# Antibody design against a Bradyrhizobium SinR family protein

The target is a SinR family protein from an unclassified Bradyrhizobium, possibly a single domain of it.

Target sequence: MSRFIVATDDMTKDQERAFLEYLKENRVGWWHYLKNLWLVDTTRSAFTAAAIRDKLADEIAPGVNLLVFRIDGTTDWAGMGPDDEKRSMFRWLLHNWKDPT

Starting antibody Fv, numbered sequentially along each chain: VH: EVQLVESGGGLVKPGGSLKLSCAASGFTFSDYWMSWVRQTPEKRLELVAHINPGGDFKYYPDTVKGRFTISRDNAKNTLYLQMSSLKSEDTAMYYCTRLIPFQDVMAYWGQGTTLTVSS VL: DIVMTQSHKFMSTSVGDRVSITCKASQDVDFALAWYQQRPGQSPKLLIYSDFLRFTGVPDRFTGSGSGTDFTFTISSVQAEDLAVYYCQQDFDLPYTFGGGTKLEIK

The predicted pose of the binder on its target:
Amino acid sequence: MSRFIVATDDMTKDQERAFLEYLKENRVGWWHYLKNLWLVDTTRSAFTAAAIRDKLADEIAPGVNLLVFRIDGTTDWAGMGPDDEKRSMFRWLLHNWKDPT
Amino acid sequence: EVQLVESGGGLVKPGGSLKLSCAASGFTFSDYWMSWVRQTPEKRLELVAHINPGGDFKYYPDTVKGRFTISRDNAKNTLYLQMSSLKSEDTAMYYCTRLIPFQDVMAYWGQGTTLTVSS
Amino acid sequence: DIVMTQSHKFMSTSVGDRVSITCKASQDVDFALAWYQQRPGQSPKLLIYSDFLRFTGVPDRFTGSGSGTDFTFTISSVQAEDLAVYYCQQDFDLPYTFGGGTKLEIK
């Protein structure tokens, strides 16, 4: 099970859609509450940070600055944002972005 | 194959109570968010309850809050909906649904069980 | 609550035609719009999620498009088995809400 943080400069809507299609094709989950940040979680494929960078830089979003981190082990995090019953920036993190089991 | 089988529907008088069950198979039940969605006689679809894999987060829309309780038994692969203080507007087909692990959309639906609340 | 509006309750078409069904949200729901099909006597089935992504096993004649508050579901070449009611749904805010449905009738 592999997790990644993908930070980018602004992408167009078409570029974001192409990235979502890529993630879906590779059976990965995503969190994209922040404009320039994606959290990516996979249980079924061997992604690498380099593969994600290459797909974005070479095909989806040429010329967009980006950085990809792989997360291993602990998933300590903190955030500020909407957090109520109807809408929560953190609900997905609390229930899906846990330590690997 | 994913299977969801609802049971426990029936005819109830206003103010009555009823408990629905959903037997799940073909997947690791404890990994998935689940929901109850109802379809009224007018064919409108409405979320009535939503629960996370661990059962410690539950959501109810205002129309049923305080009257309905969603729960799950992960050891028995079963989802429940306890309904009380039933009203005629609760008359509907009730569906058990499994969500996609990373999105809150109902990917799989059972066949439904009918609740009729008749005055 | 986010109100989902499907302005057409009924649409009539013929096998082989292209048909589009619209859905309007009361606020921006980007990447959180789904489409369901309900054939007569059956449970709803997920077709499209995240505005445009086809669920597993869904034929490519079914597509979703649009963004923000205005979304479109398109069948590129209608088949007889496409006789159904089609619902949009947002998963942006709880409670997740559905459109009123559009019944596709095939002549």

All structures and binding effects described here are computed predictions, not measurements.

## Heavy-chain F57S with light-chain F52E/F92Y

The starting design is the first template. Its heavy-chain Phe57 rests against target Arg91, light-chain Phe52 against target Arg17 and Leu20, and light-chain Phe92 against target Arg87. With F57S/F52E/F92Y, affinity is estimated to be far below the template's, and the mutant is dropped.

No reliable binding mode emerges. Losing the rings at 57 and 52 plausibly removes important packing, but no single replacement can be blamed.

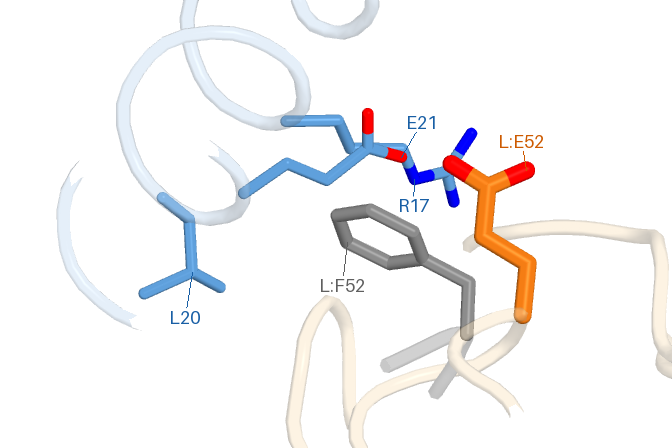
Light-chain F52E near target Arg17, Leu20 and Glu21, with the old side chain gray, the new one orange and target residues blue. Here and below, any dashes link polar atoms that lie close in one sampled model; the discussion ignores those that don't recur across predictions.

## Heavy-chain N52S

Heavy-chain Asn52, in CDR-H2, hydrogen-bonds to target His95. The model suggests that N52S enhances recognition of the target, and this mutant becomes the template.

Serine packs against the same histidine without the hydrogen bond, while light-chain Phe31 loses touch with target Glu16. A smaller side chain may let this helix of the target settle more comfortably, though the contacts alone do not explain the gain.

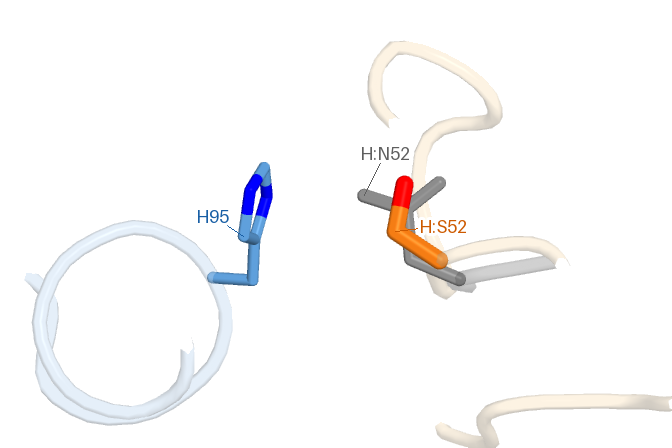
Heavy-chain N52S beside target His95.

## Heavy-chain F57Y with light-chain L53G/R54K

Heavy-chain Phe57 now touches target Arg91 and His95. In CDR-L2, light-chain Leu53 lies against target Glu21, Lys24 and Trp30, and Arg54 has a backbone hydrogen bond with target Lys24. When F57Y/L53G/R54K is modeled, the complex is severely destabilized, so the template stays.

The antibody cannot be placed with confidence. L53G is the natural suspect, since it deletes a hydrophobic side chain and loosens the loop, but the more conservative replacements may also contribute.

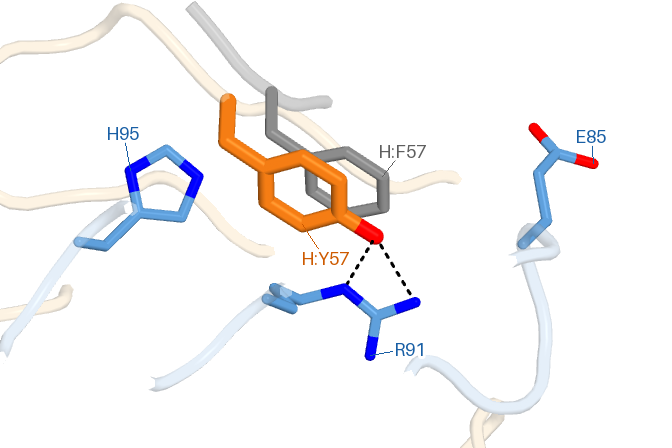
Heavy-chain F57Y with target Glu85, Arg91 and His95.

## Light-chain L53R/F92P/D93L

This mutant changes light-chain Leu53, by target Glu21, Lys24 and Trp30, along with CDR-L3 residues Phe92 and Asp93. Both of those contact target Arg87, the aspartate through a salt bridge. Affinity is estimated to fall far below the template's, and the replacements are discarded.

Again the predicted placement is uncertain. Arginine brings charge to a partly hydrophobic patch, proline constrains the backbone, and leucine cannot form a salt bridge; any of these could matter.

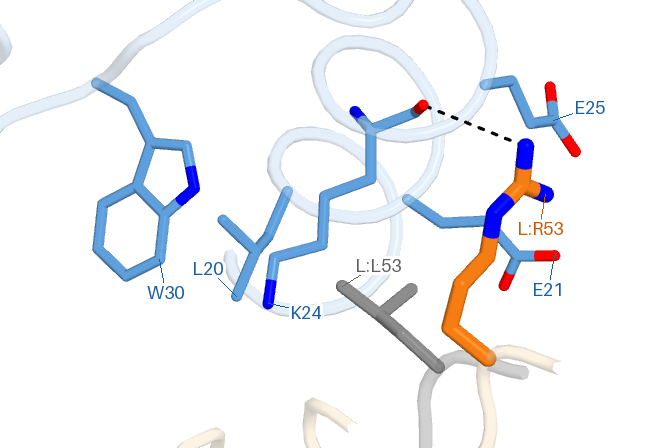
Light-chain L53R among target Leu20, Glu21, Lys24, Glu25 and Trp30.

## Heavy-chain Q103N with light-chain D30N/D93W

Heavy-chain Gln103, in CDR-H3, packs against target Trp30. Light-chain Asp30 and Asp93 form salt bridges with target Lys13 and Arg87, respectively. The model suggests that Q103N/D30N/D93W improves recognition, and all three replacements enter the template.

Light-chain Trp93 spreads across target Tyr33, Pro82, Arg87 and Ser88, and Asn30 hydrogen-bonds to the backbone of target His32. Heavy-chain Asn103 only grazes target Trp30 and Trp92. Light-chain Phe92 shifts from target Arg87 to Tyr33, light-chain Phe31 regains target Glu16, and heavy-chain Tyr59 reaches target Lys86. Broad packing over the target's loops may be worth more than exposed salt bridges, which compete with water, although the credit belongs to the set.

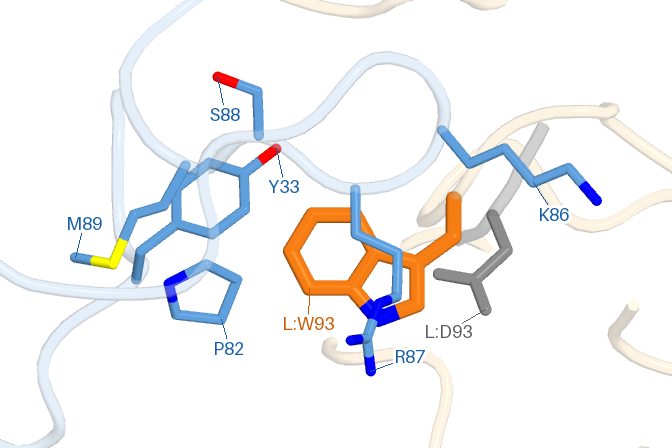
Light-chain D93W with target Tyr33, Pro82, Lys86, Arg87, Ser88 and Met89.

## Light-chain S50A

Light-chain Ser50, in CDR-L2, makes only glancing contact with target Trp30. When S50A is modeled, the complex is stabilized, and this mutant takes over as the template.

Alanine packs against the tryptophan. Removing the hydroxyl probably leaves a small nonpolar surface that suits the indole ring and costs less to bury.

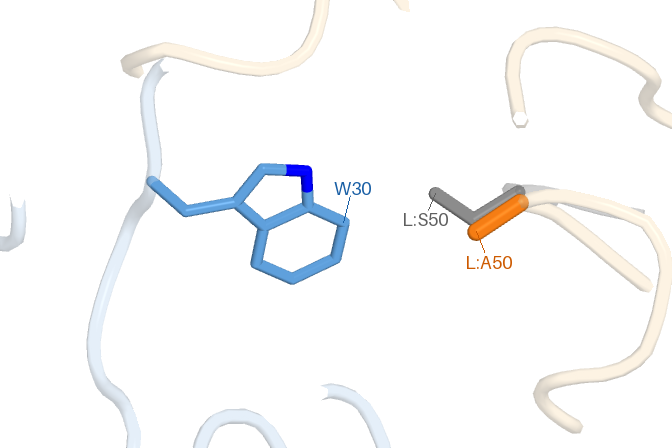
Light-chain S50A next to target Trp30.

## Light-chain F31K

Light-chain Phe31, in CDR-L1, lies against target Lys13, Glu16 and Leu20 on one helix. The F31K mutant's affinity is estimated to be much lower than the template's, and phenylalanine stays.

Lysine forms a salt bridge with target Glu16 but gives up the ring's packing. Light-chain Asn30 loses its hydrogen bond, light-chain Ala50 leaves target Trp30, and heavy-chain Tyr59 leaves target Lys86, while light-chain Phe92 returns to target Arg87. The ring appears to seat the surrounding loops in a way that a charge pair cannot.

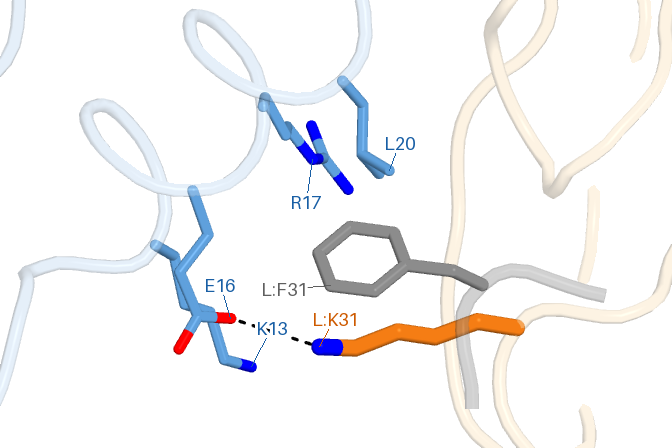
Light-chain F31K with target Lys13, Glu16, Arg17 and Leu20.

## Heavy-chain D31F/W33E/Y59W

Heavy-chain Asp31 has no lasting target contact, Trp33 packs against target Arg91 and His95, and Tyr59 against target Glu85 and Lys86. The model suggests that D31F/W33E/Y59W hinders recognition, so the template is kept.

Heavy-chain Phe31 finds no partner, and Trp59 retains only target Glu85. Target Arg91 gains salt bridges from heavy-chain Glu33 and Asp104, plus a hydrogen bond from light-chain Tyr96. These polar contacts may not repay the lost aromatic cover over target Arg91 and His95, though W33E is not tested alone.

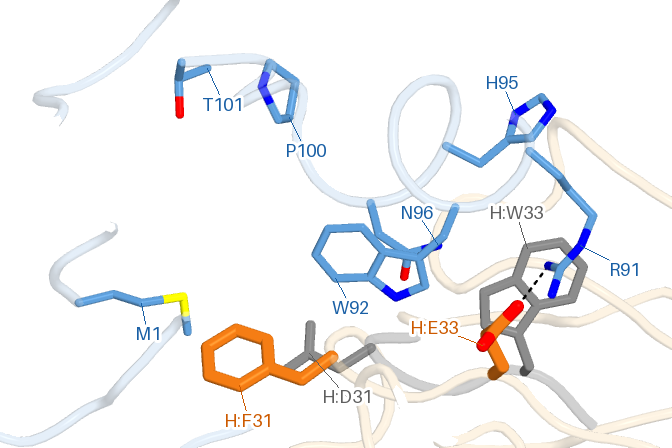
Heavy-chain W33E and D31F, with target residues including Arg91, Trp92, His95 and Asn96.

## Heavy-chain D104Q

Heavy-chain Asp104, in CDR-H3, makes no persistent contact with the target. When D104Q is modeled, the complex is essentially unaffected, and the replacement is not adopted.

Glutamine just brushes target Trp92. The position seems too peripheral for this loss of charge to matter.

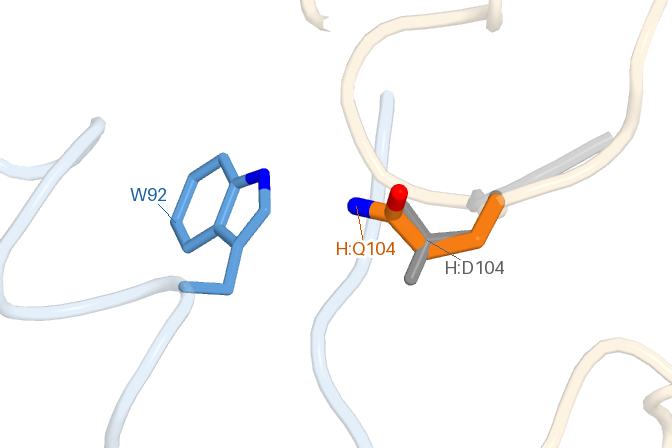
Heavy-chain D104Q near target Trp92.

## Heavy-chain N103Q with light-chain N30D/W93E

In the template, heavy-chain Asn103 rests on target Trp30, light-chain Asn30 bonds to the backbone of target His32, and light-chain Trp93 covers target Tyr33, Arg87 and Ser88. Affinity for the target is estimated to drop with N103Q/N30D/W93E, and the template stands.

Heavy-chain Gln103 keeps the Trp30 contact and light-chain Asp30 recovers its salt bridge to target Lys13, but light-chain Glu93 touches only target Arg87. Light-chain Phe92 moves from target Tyr33 to Arg87, and heavy-chain Tyr59 loses target Lys86. Despite new backbone hydrogen bonds from light-chain Gly66 and Phe92, this largely undoes the earlier rearrangement, which suggests that the packing around target Tyr33 is valuable.

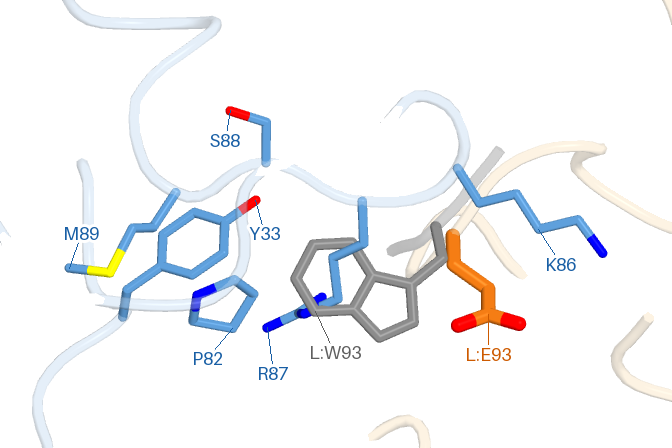
Light-chain W93E with target Tyr33, Pro82, Lys86, Arg87, Ser88 and Met89.

## Heavy-chain F102L with light-chain F31E/L94N

Heavy-chain Phe102 sits against target Gly29, Asp41 and Trp92, and light-chain Phe31 against target Lys13, Glu16 and Leu20. Light-chain Leu94 packs on target Lys86, their backbones hydrogen-bonded. The model suggests that F102L/F31E/L94N greatly impairs recognition, and none is retained.

No dependable complex is predicted. Hydrophobic surface shrinks at three separate sites, so the cause is unresolved, though the result agrees with F31K in disfavoring charge at light-chain 31.

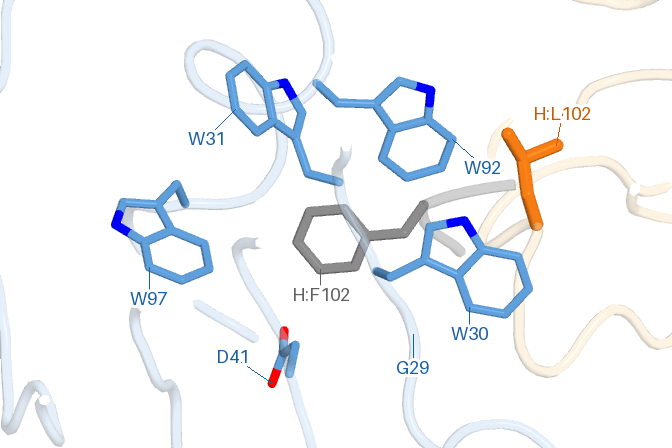
Heavy-chain F102L, laid onto the template's pose, with target Gly29, Trp30, Trp31, Asp41, Trp92 and Trp97.

## Light-chain F92P

Light-chain Phe92 packs against target Tyr33. When F92P is modeled alone, the complex is destabilized, and the template is unchanged.

Proline makes no stable contact. Neighboring light-chain Trp93 loses target Tyr33 and Ser88, and heavy-chain Tyr59 loses target Lys86. Phenylalanine probably both supplies packing and permits a loop shape that presents the tryptophan.

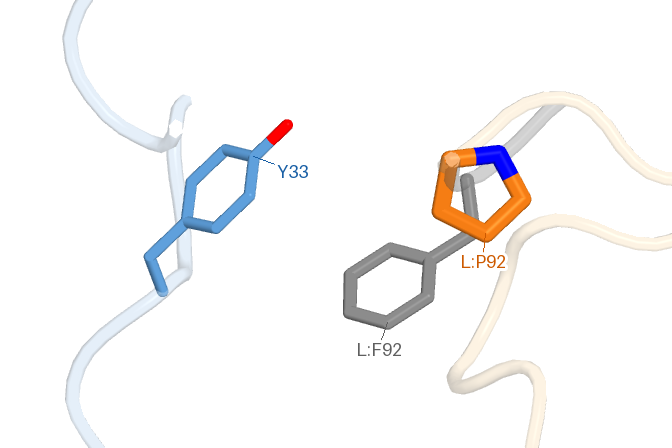
Light-chain F92P near target Tyr33.

## Light-chain L94Y

Light-chain Leu94 engages target Lys86 through both packing and a backbone hydrogen bond. The L94Y mutant's affinity is estimated to be lower than the template's, so leucine remains.

Tyrosine keeps both interactions and also packs against and hydrogen-bonds to target Arg91. Heavy-chain Asp56, Asp62 and Asp104 gain salt bridges to target Lys98, Lys86 and Arg91, respectively, while heavy-chain Tyr59 loses Lys86. The richer contacts do not explain the decline; the larger ring may disturb the fit.

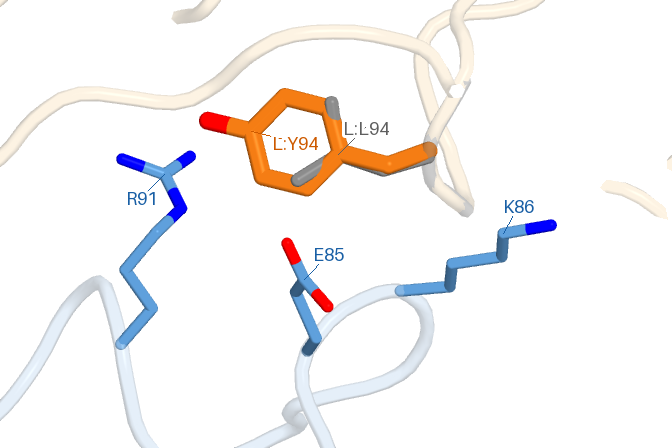
Light-chain L94Y with target Glu85, Lys86 and Arg91.

## Heavy-chain S52N/N103Q with light-chain W93E

Heavy-chain Ser52 touches target His95, heavy-chain Asn103 touches target Trp30, and light-chain Trp93 spans target Tyr33, Arg87 and Ser88. The model suggests that S52N/N103Q/W93E strongly hinders recognition, and the mutant is set aside.

Heavy-chain Asn52 hydrogen-bonds to target His95, and Gln103 to the backbone of target Trp30. Light-chain Glu93 packs on target Lys86 and pairs with Arg87, without reaching Tyr33 or Ser88. Heavy-chain Phe102 and light-chain Phe92 add contacts, while heavy-chain Tyr59 loses target Lys86. Giving up both the favorable serine and the tryptophan's broad surface plausibly outweighs the new polar bonds.

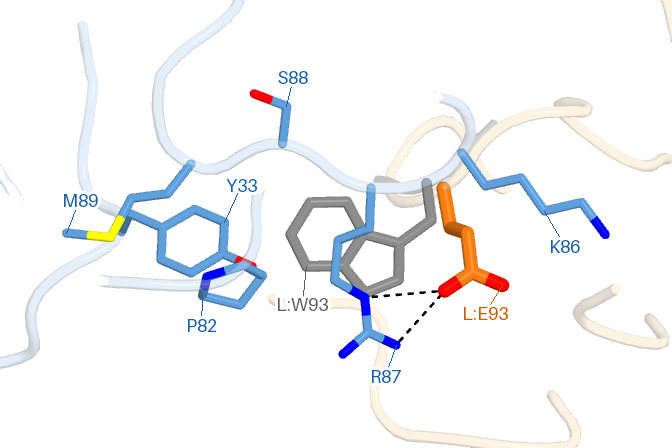
Light-chain W93E in this mutant, with target Tyr33, Pro82, Lys86, Arg87, Ser88 and Met89.

## Heavy-chain I100L

Heavy-chain Ile100, in CDR-H3, has no consistent target contact. When I100L is modeled, the stability of the complex hardly changes, and isoleucine is kept.

Leucine does not engage the target either, as might be expected of a conservative exchange away from the contact surface.

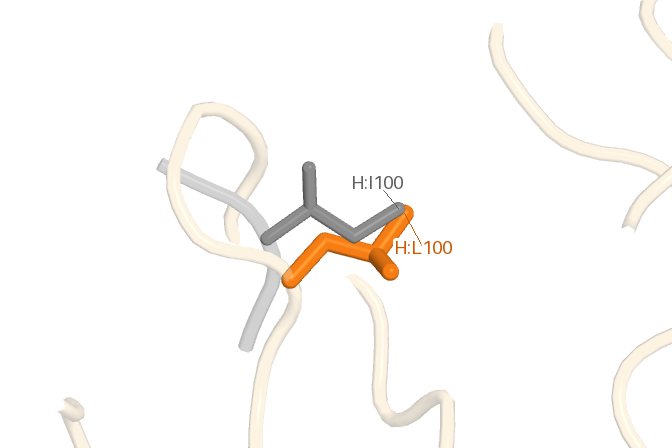
Heavy-chain I100L, with no target residue close enough to be drawn.

## Heavy-chain N103S

Heavy-chain Asn103 lies against target Trp30. The N103S mutant's affinity is estimated to be close to the template's, and it is not carried forward.

Serine loses the contact at no evident cost. This suggests that asparagine contributes little directly, and that the earlier Q103N/D30N/D93W gain may owe more to the light chain.

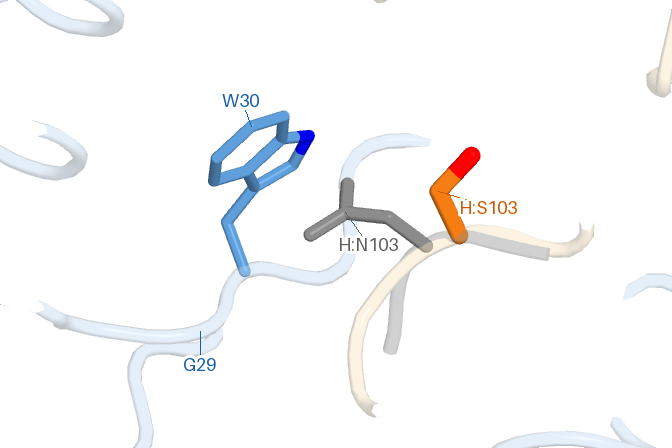
Heavy-chain N103S near target Gly29 and Trp30.

## The resulting design

The best design carries heavy-chain N52S/Q103N and light-chain D30N/S50A/D93W. It is predicted to bind far better than the starting antibody, with a confidently modeled interface.

Final sequence: VH: EVQLVESGGGLVKPGGSLKLSCAASGFTFSDYWMSWVRQTPEKRLELVAHISPGGDFKYYPDTVKGRFTISRDNAKNTLYLQMSSLKSEDTAMYYCTRLIPFNDVMAYWGQGTTLTVSS VL: DIVMTQSHKFMSTSVGDRVSITCKASQDVNFALAWYQQRPGQSPKLLIYADFLRFTGVPDRFTGSGSGTDFTFTISSVQAEDLAVYYCQQDFWLPYTFGGGTKLEIK

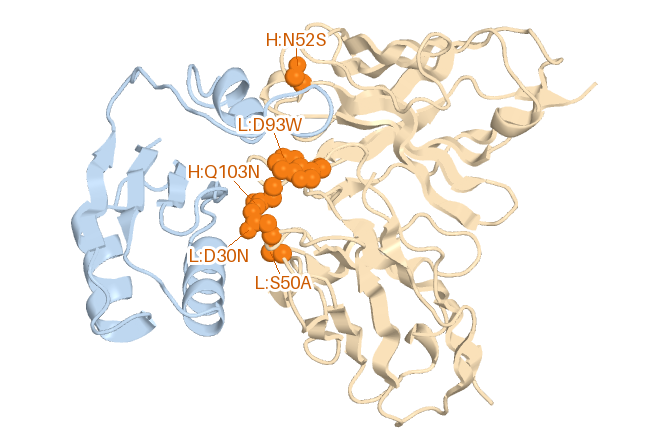
The whole final complex, with the target pale blue, the antibody pale orange and side chains that differ from the start as orange spheres.

## What the target wants from a binder

The predictions favor aromatic and nonpolar packing, even over charged parts of the target. Single replacements support phenylalanine at light-chain 31 against the target's Lys13, Glu16 and Leu20, alanine at light-chain 50 against target Trp30, phenylalanine at light-chain 92 against target Tyr33, leucine at light-chain 94 against target Lys86, and serine at heavy-chain 52 beside target His95.

Evidence from combined replacements favors light-chain Trp93 over the target's Tyr33, Arg87 and Ser88, accompanied by neutral light-chain Asn30. It also argues for keeping light-chain Phe52 and Leu53 along the target helix bearing Leu20, heavy-chain Trp33 and Phe57 at target Arg91, heavy-chain Tyr59 at target Glu85 and Lys86, and heavy-chain Phe102 at target Trp92. The salt bridges from heavy-chain Lys65 to target Glu85 and light-chain Asp1 to target Lys86 persist but are untested. Heavy-chain 100, 103 and 104 tolerate the modest single changes tried.

The predictions disfavor trading an interface ring for a charged side chain, placing proline at light-chain 92, or enlarging light-chain 94 to tyrosine. Extra salt bridges and hydrogen bonds repeatedly appear in mutants predicted to bind less well, so they are a poor reason to sacrifice close packing.